Editing a nanobody against an HMA domain

The starting design is a 124-residue nanobody (VHH) that does not sit in any dependable orientation on its target, an HMA domain-containing protein from Gemmatimonadota, of which this sequence may be a single domain. Nothing here is measured: structures and binding effects alike are computational predictions.

Target sequence: MEQVKFKIEGMTCHHCVHAVTSRLAKTPGVKVEDVQIGSATIMRDPALATIDQIEEAIADEGYTASVR

Starting nanobody: QVQLVESGGGLVQAGGSLKVSCAASGRTDSIKTMAWFRQAPGKEREFVSGISRLGRTQYADSVKGRFTISRDNTKNTVSLQMDSLKPEDTAVYYCAATEKFYKYEDPAENYAYWGQGTQVTVSS

Folding the sequences together gives this model.
Amino acid sequence: MEQVKFKIEGMTCHHCVHAVTSRLAKTPGVKVEDVQIGSATIMRDPALATIDQIEEAIADEGYTASVR
Amino acid sequence: QVQLVESGGGLVQAGGSLKVSCAASGRTDSIKTMAWFRQAPGKEREFVSGISRLGRTQYADSVKGRFTISRDNTKNTVSLQMDSLKPEDTAVYYCAATEKFYKYEDPAENYAYWGQGTQVTVSS
């Protein structure tokens, strides 16, 4: 697995942190290490979870992610 | 840097069909979402349709069922097939692109790259 750090825009509260954490935890091949307002750190299996898939999953919750 | 060029605009009768296309060039590997916006005279620019490079599509309510967006990742081209056209669809259609994924009705401010626009005119 590979560590990836994301900047997350639009994330302003603890509800936002829980929403992103829950969505990422449901994403196959992703292990959540840390989610804070404005950021996330995860471990991913490159064979199961592409950067695009993870960023689109965060977008499903209404936020905007980019790799740091 | 990314450049977007629209094509396929023109004049069509109400009830007719038209396809507009947008070709992306430059640093296109970073583009994650491409979209169509339109602006009629005296109106604000409005979202029409968007597509992510994973194939997820979005449509404004006013065009659902009539417009179909598609993407050719090998050519970095996005097309909008417009069927059952109405005079209200008359506008300049703009292609837009961004390096991010967005969920719903993406606001224009989220798009970093814009084409010059192509005129679509629907006559009664």

Numbering runs sequentially along each chain, not by an antibody scheme. Every edit is in the binder, and each candidate is made from and compared with the parent, the best design so far.

Candidate 1. S52Y replaces a small CDR2 serine with tyrosine. With the parent's position unsettled, binder Ser52 has no contacts we can assign. The variant's predicted affinity falls below the parent's. The added ring brings no reliable docking, and the starting design remains the parent.

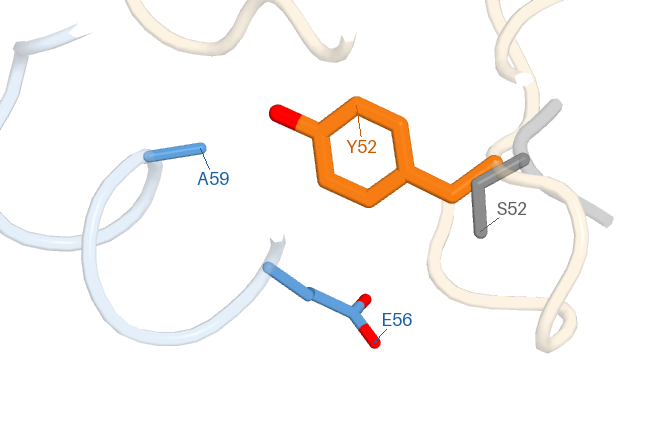
S52Y near target Glu56 and Ala59, with the old side chain gray, the new one orange and target residues blue. Dashes in these pictures mark polar contacts in a single prediction; the text goes by what most predictions agree on, which may be fewer bonds.

Candidate 2. L54K puts a positive charge in place of binder Leu54, a CDR2 residue with no established partner. The modelled hold on the target loosens. The orientation stays uncertain, so no contact explains the loss, and the edit is dropped.

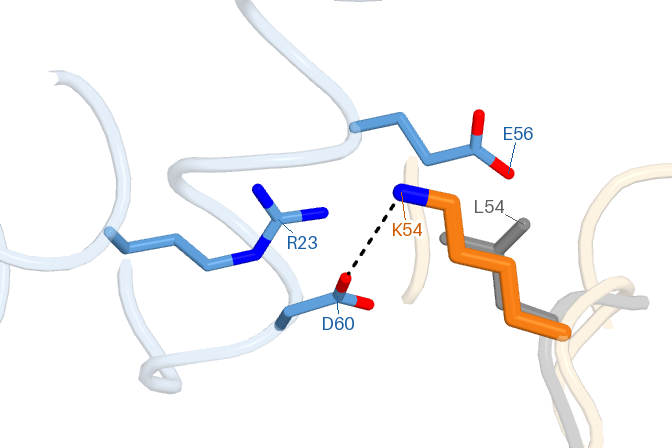
L54K with target Arg23, Glu56 and Asp60, the old binder laid onto the new pose.

Candidate 3. L54Q gives the same unplaced leucine a neutral, polar replacement. Predicted binding is impaired, again without a settled complex. Since lysine and glutamine both fare worse, the hydrophobic character of leucine may be useful, and it stays.

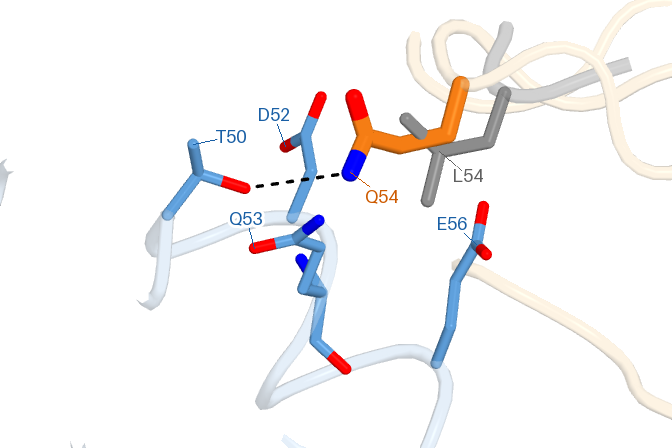
L54Q with target Thr50, Asp52, Gln53 and Glu56.

Candidate 4. F101A cuts binder Phe101 in CDR3, whose partners are unknown, back to a methyl group. The computed grip weakens. Alanine offers little surface to bury, which could be the cost, but there is no trustworthy interface to check that against. The parent stands.

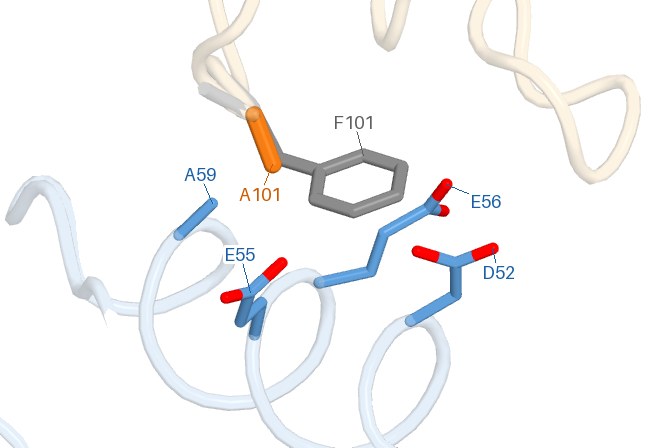
F101A with target Asp52, Glu55, Glu56 and Ala59.

Candidate 5. R56H and F101H put histidines at binder Arg56 in CDR2 and Phe101 in CDR3, neither with defined contacts. The modelled interface is plausibly less stable, and the binder still finds no definite seat. A positive charge and a hydrophobic ring go together, so neither loss can be singled out. Both edits are discarded.

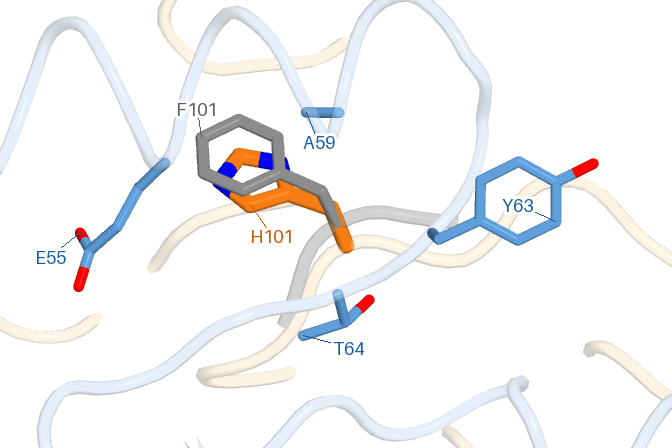
F101H with target Glu55, Ala59, Tyr63 and Thr64, the old binder laid onto the new pose.

Candidate 6. L54R and F101H make two hydrophobic binder residues polar, both without known partners in the parent. Predicted binding is judged worse. Docking remains ambiguous, and although the result fits the earlier losses at Leu54, it cannot be divided between the edits. Neither is kept.

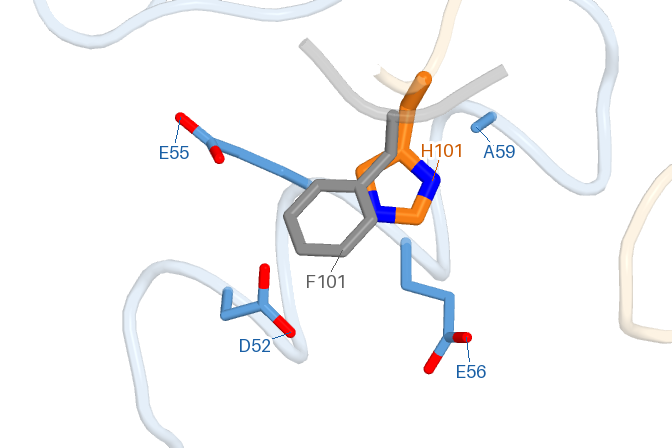
F101H with target Asp52, Glu55, Glu56 and Ala59.

Candidate 7. F101W enlarges the ring of binder Phe101, still without assigned contacts. Expected affinity drops below the parent's, and no dependable pose appears. Tryptophan loses just as alanine does, so neither adding bulk nor removing it is enough here. The parent is retained.

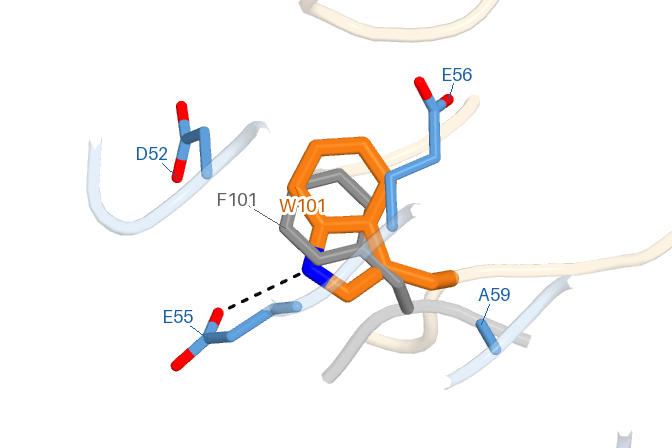
F101W with target Asp52, Glu55, Glu56 and Ala59.

Candidate 8. K103N swaps binder Lys103 in CDR3, which has no identifiable partner, for a shorter, neutral amide. The predicted hold is about the same. With the complex still unresolved, this suggests only that the charge matters little in this background. The edit is not carried forward.

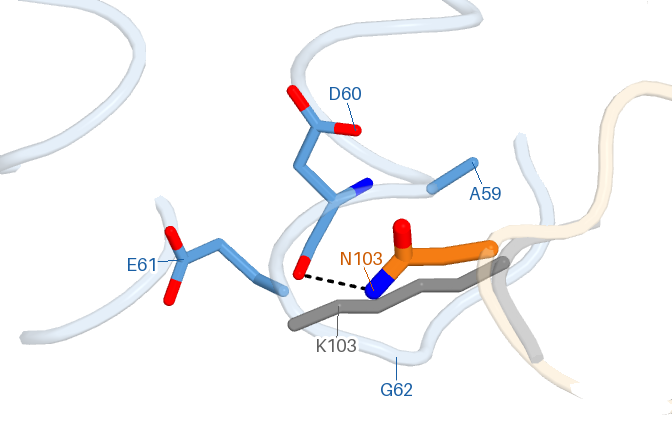
K103N with target Ala59, Asp60, Glu61 and Gly62.

Candidate 9. R56H and K103G remove positive charges from CDR2 and CDR3, at binder residues whose contacts are undefined. Computed binding is impaired, and placement remains doubtful. Both candidates carrying R56H have lost, but each has a second edit, and glycine could also make its loop floppier. The parent is unchanged.

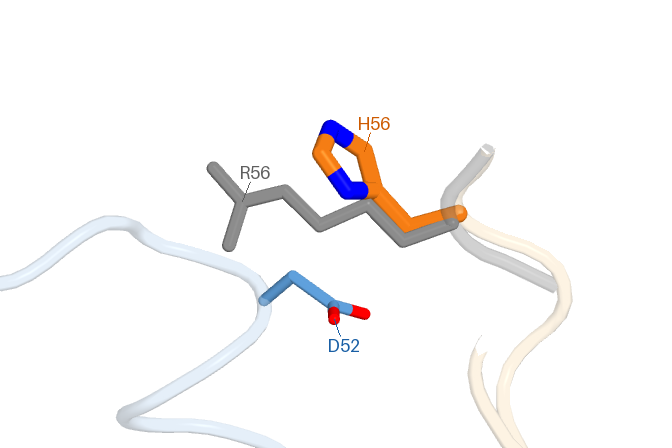
R56H with target Asp52, the old binder laid onto the new pose.

Candidate 10. F101P and Y102M replace neighboring CDR3 aromatics, binder Phe101 and Tyr102, neither reliably placed against the target. The predicted grip loosens. Proline restricts the backbone and methionine gives up a ring and a hydroxyl, but no credible interface emerges to show which matters. Both are set aside.

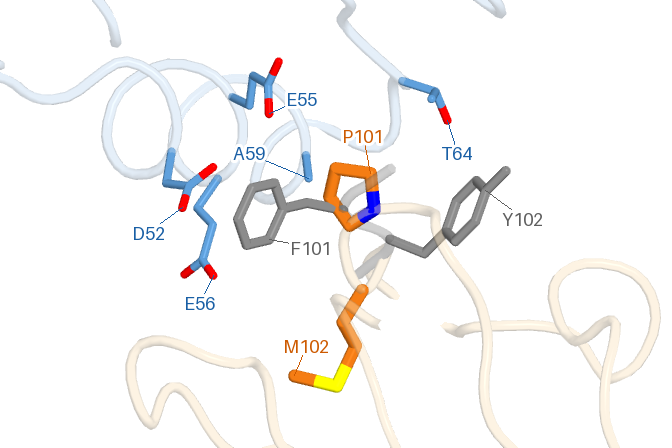
F101P and Y102M with target Asp52, Glu55, Glu56, Ala59 and Thr64.

Candidate 11. K32Q neutralizes binder Lys32 in CDR1, which has no clear partner. The interface is predicted to be less stable. The orientation is still undetermined, though losing a positive charge could well be unhelpful against a target that is acidic overall. The starting design remains the parent.

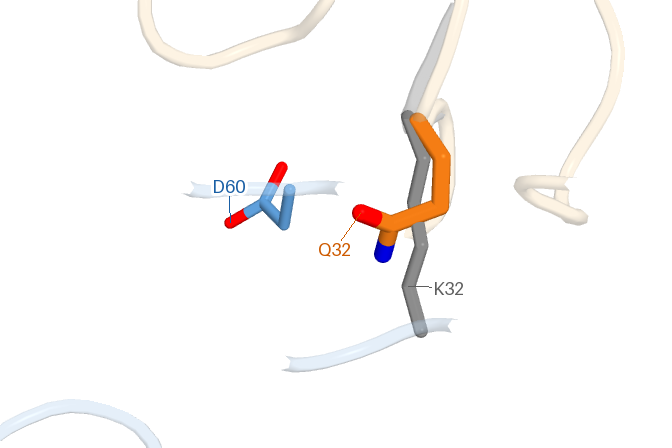
K32Q with target Asp60, the old binder laid onto the new pose.

Candidate 12. K32R and F101V exchange binder Lys32 for arginine and Phe101 for a compact, branched valine, where neither old residue has assignable contacts. Predicted binding is judged far better, and a defined complex appears on an acidic target helix. Binder Arg32 forms salt bridges with target Asp52 and Glu55, while binder Val101 rests against target Glu55, Glu56 and Ala59. Arginine's broad guanidinium group probably suits the paired carboxylates, and valine may fit the alanine and the aliphatic stems of the glutamates. The credit belongs to the pair, and this design becomes the parent.

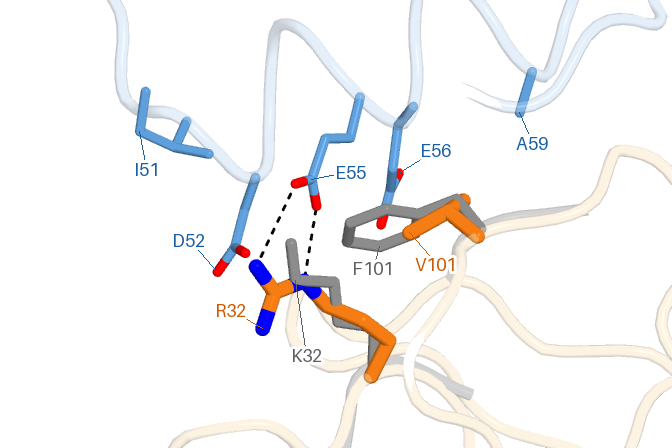
F101V and K32R with target Ile51, Asp52, Glu55, Glu56 and Ala59.

Candidate 13. S52Y is tried on the new parent, where binder Ser52 hydrogen-bonds to target Glu56. Predicted affinity sinks far below the parent's, and the defined pose is lost. This parent apparently cannot accommodate trading that short polar contact for a ring, although no new contacts are available to show why. Serine is retained.

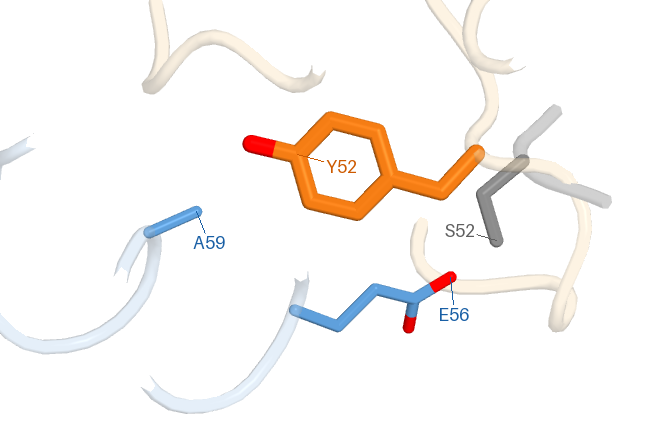
S52Y with target Glu56 and Ala59.

Candidate 14. R32N shortens and neutralizes binder Arg32, the salt-bridge partner of target Asp52 and Glu55. The modelled hold loosens greatly, and the binder no longer docks reliably. Asparagine has neither the reach nor the charge, which argues that Arg32 is an anchor, though it does not tell us what valine contributed in candidate 12. The parent keeps its arginine.

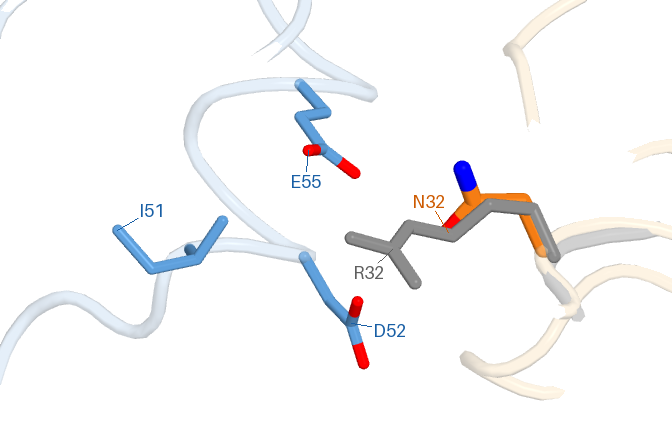
R32N with target Ile51, Asp52 and Glu55, the variant laid onto the earlier design's pose.

Candidate 15. S52H puts an imidazole in place of the binder serine that hydrogen-bonds to target Glu56. Predicted binding is severely impaired, and the orientation again becomes uncertain. Histidine can donate a hydrogen bond, but presumably not with serine's geometry in this parent. The edit is dropped.

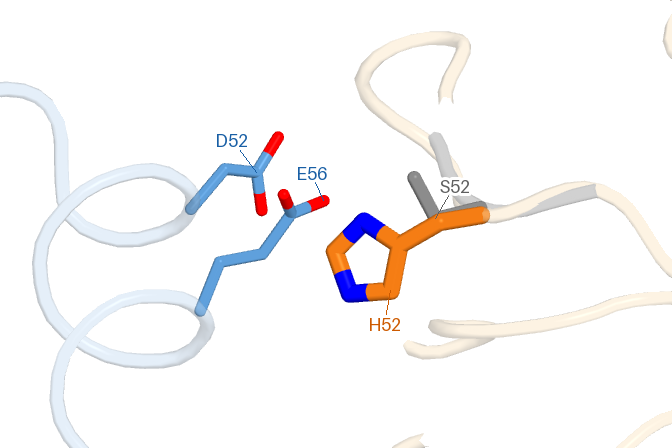
S52H with target Asp52 and Glu56, the variant laid onto the earlier design's pose.

Candidate 16. E105M replaces binder Glu105, an acidic CDR3 residue with no persistent target contact, with methionine. The predicted grip tightens greatly. Met105 has no lasting contact either, but other residues shift: binder Arg56 moves its salt bridge from target Asp60 to target Glu56, and binder Lys103 loses its contact with target Ala59. These changes do not obviously explain so large a gain. Removing a negative charge may ease repulsion from the acidic target, or methionine may favor a better loop shape. This becomes the parent.

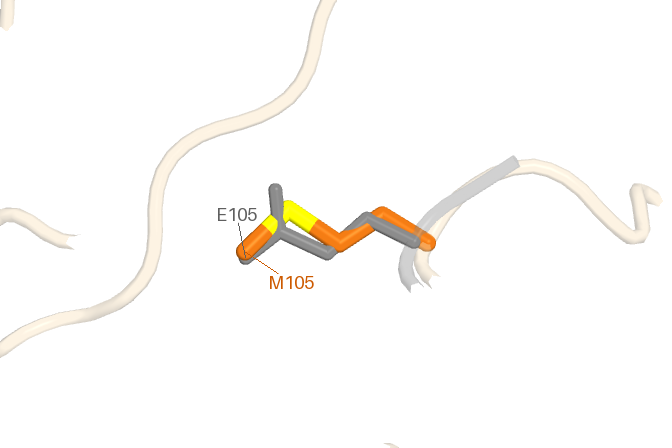
E105M, with no target residue close enough to be drawn.

Candidate 17. S52Y is now made alongside Met105, with binder Ser52 still hydrogen-bonded to target Glu56. The modelled interface is plausibly more stable. Binder Tyr52 lies against target Glu56, and binder Arg56 regains its salt bridge to target Asp60 while keeping the one to Glu56. Ring contact and the restored ion pair may outweigh the lost hydrogen bond. The same edit lost in candidates 1 and 13, and only E105M separates this design from the latter, so tyrosine's value evidently depends on its background. This design is the new parent.

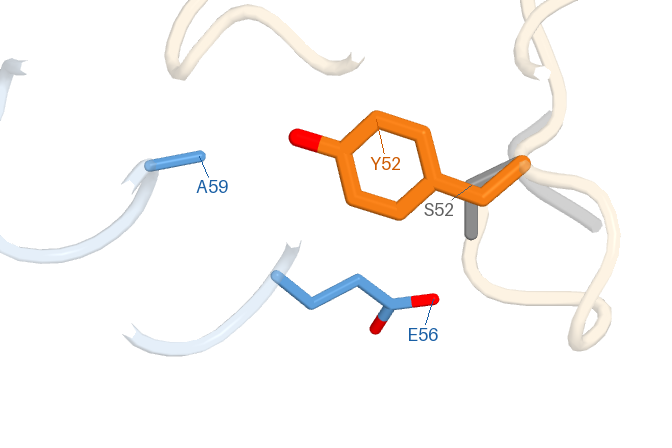
S52Y with target Glu56 and Ala59.

Candidate 18. L54H and V101T add polarity at two hydrophobic binder positions. Leu54 touches target Asp52, Gln53 and Glu56, and Val101 touches target Glu55, Glu56 and Ala59. Predicted binding is judged far worse. His54 keeps Asp52 and Glu56 but loses Gln53, while Thr101 keeps the glutamates but loses Ala59. Burying polar groups where hydrocarbon sat is a likely cost, though the two edits cannot be separated. The parent stands.

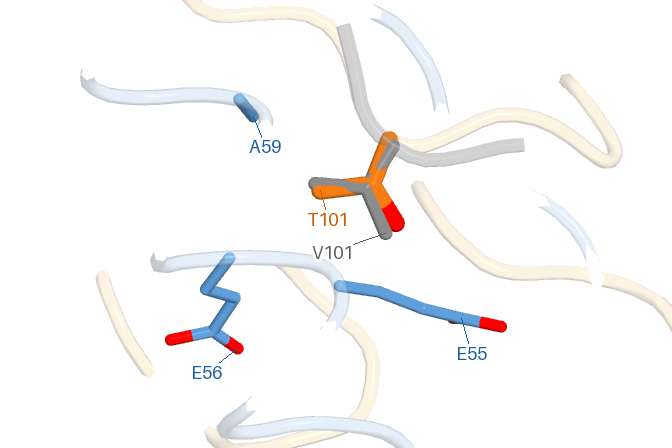
V101T with target Glu55, Glu56 and Ala59.

The best design overall is candidate 17, carrying K32R, S52Y, F101V and E105M. It is predicted to bind far better than the start, with a confidently modelled interface.

Final nanobody: QVQLVESGGGLVQAGGSLKVSCAASGRTDSIRTMAWFRQAPGKEREFVSGIYRLGRTQYADSVKGRFTISRDNTKNTVSLQMDSLKPEDTAVYYCAATEKVYKYMDPAENYAYWGQGTQVTVSS

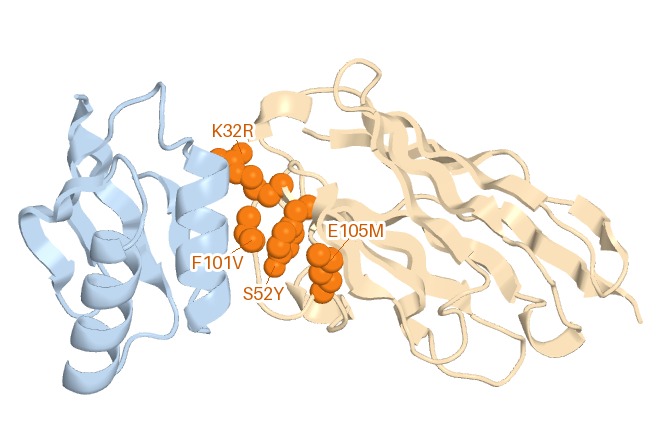
The whole final complex, with the target pale blue, the binder pale orange and the side chains that differ from the start as orange spheres.

On this target, the predictions favor long, positively charged side chains facing the acidic helix. Binder Arg32 pairs with target Asp52 and Glu55, binder Arg53 with target Asp52, and binder Arg56 with target Glu56 and Asp60. Among these charges they favor close nonpolar contact: binder Leu54 against target Asp52, Gln53 and Glu56, and a compact Val101 against target Glu55, Glu56 and Ala59. Tyrosine at binder position 52 also covers target Glu56, but helps only in the background containing Met105.

CDR3 extends the modelled interface beyond the helix. Binder Lys100 forms a salt bridge with target Glu9 and, along with binder Tyr102, touches target Thr64, both target residues lying in strands. Binder Lys103 meets target Ala59 and the loop residue Gly62. These contacts, like that of binder Arg53, are not tested by edits in the docked designs.

The predictions argue against a neutral amide at binder position 32, polar replacements for Leu54 and Val101 together, and glutamate at position 105, even though that residue makes no steady contact with the target.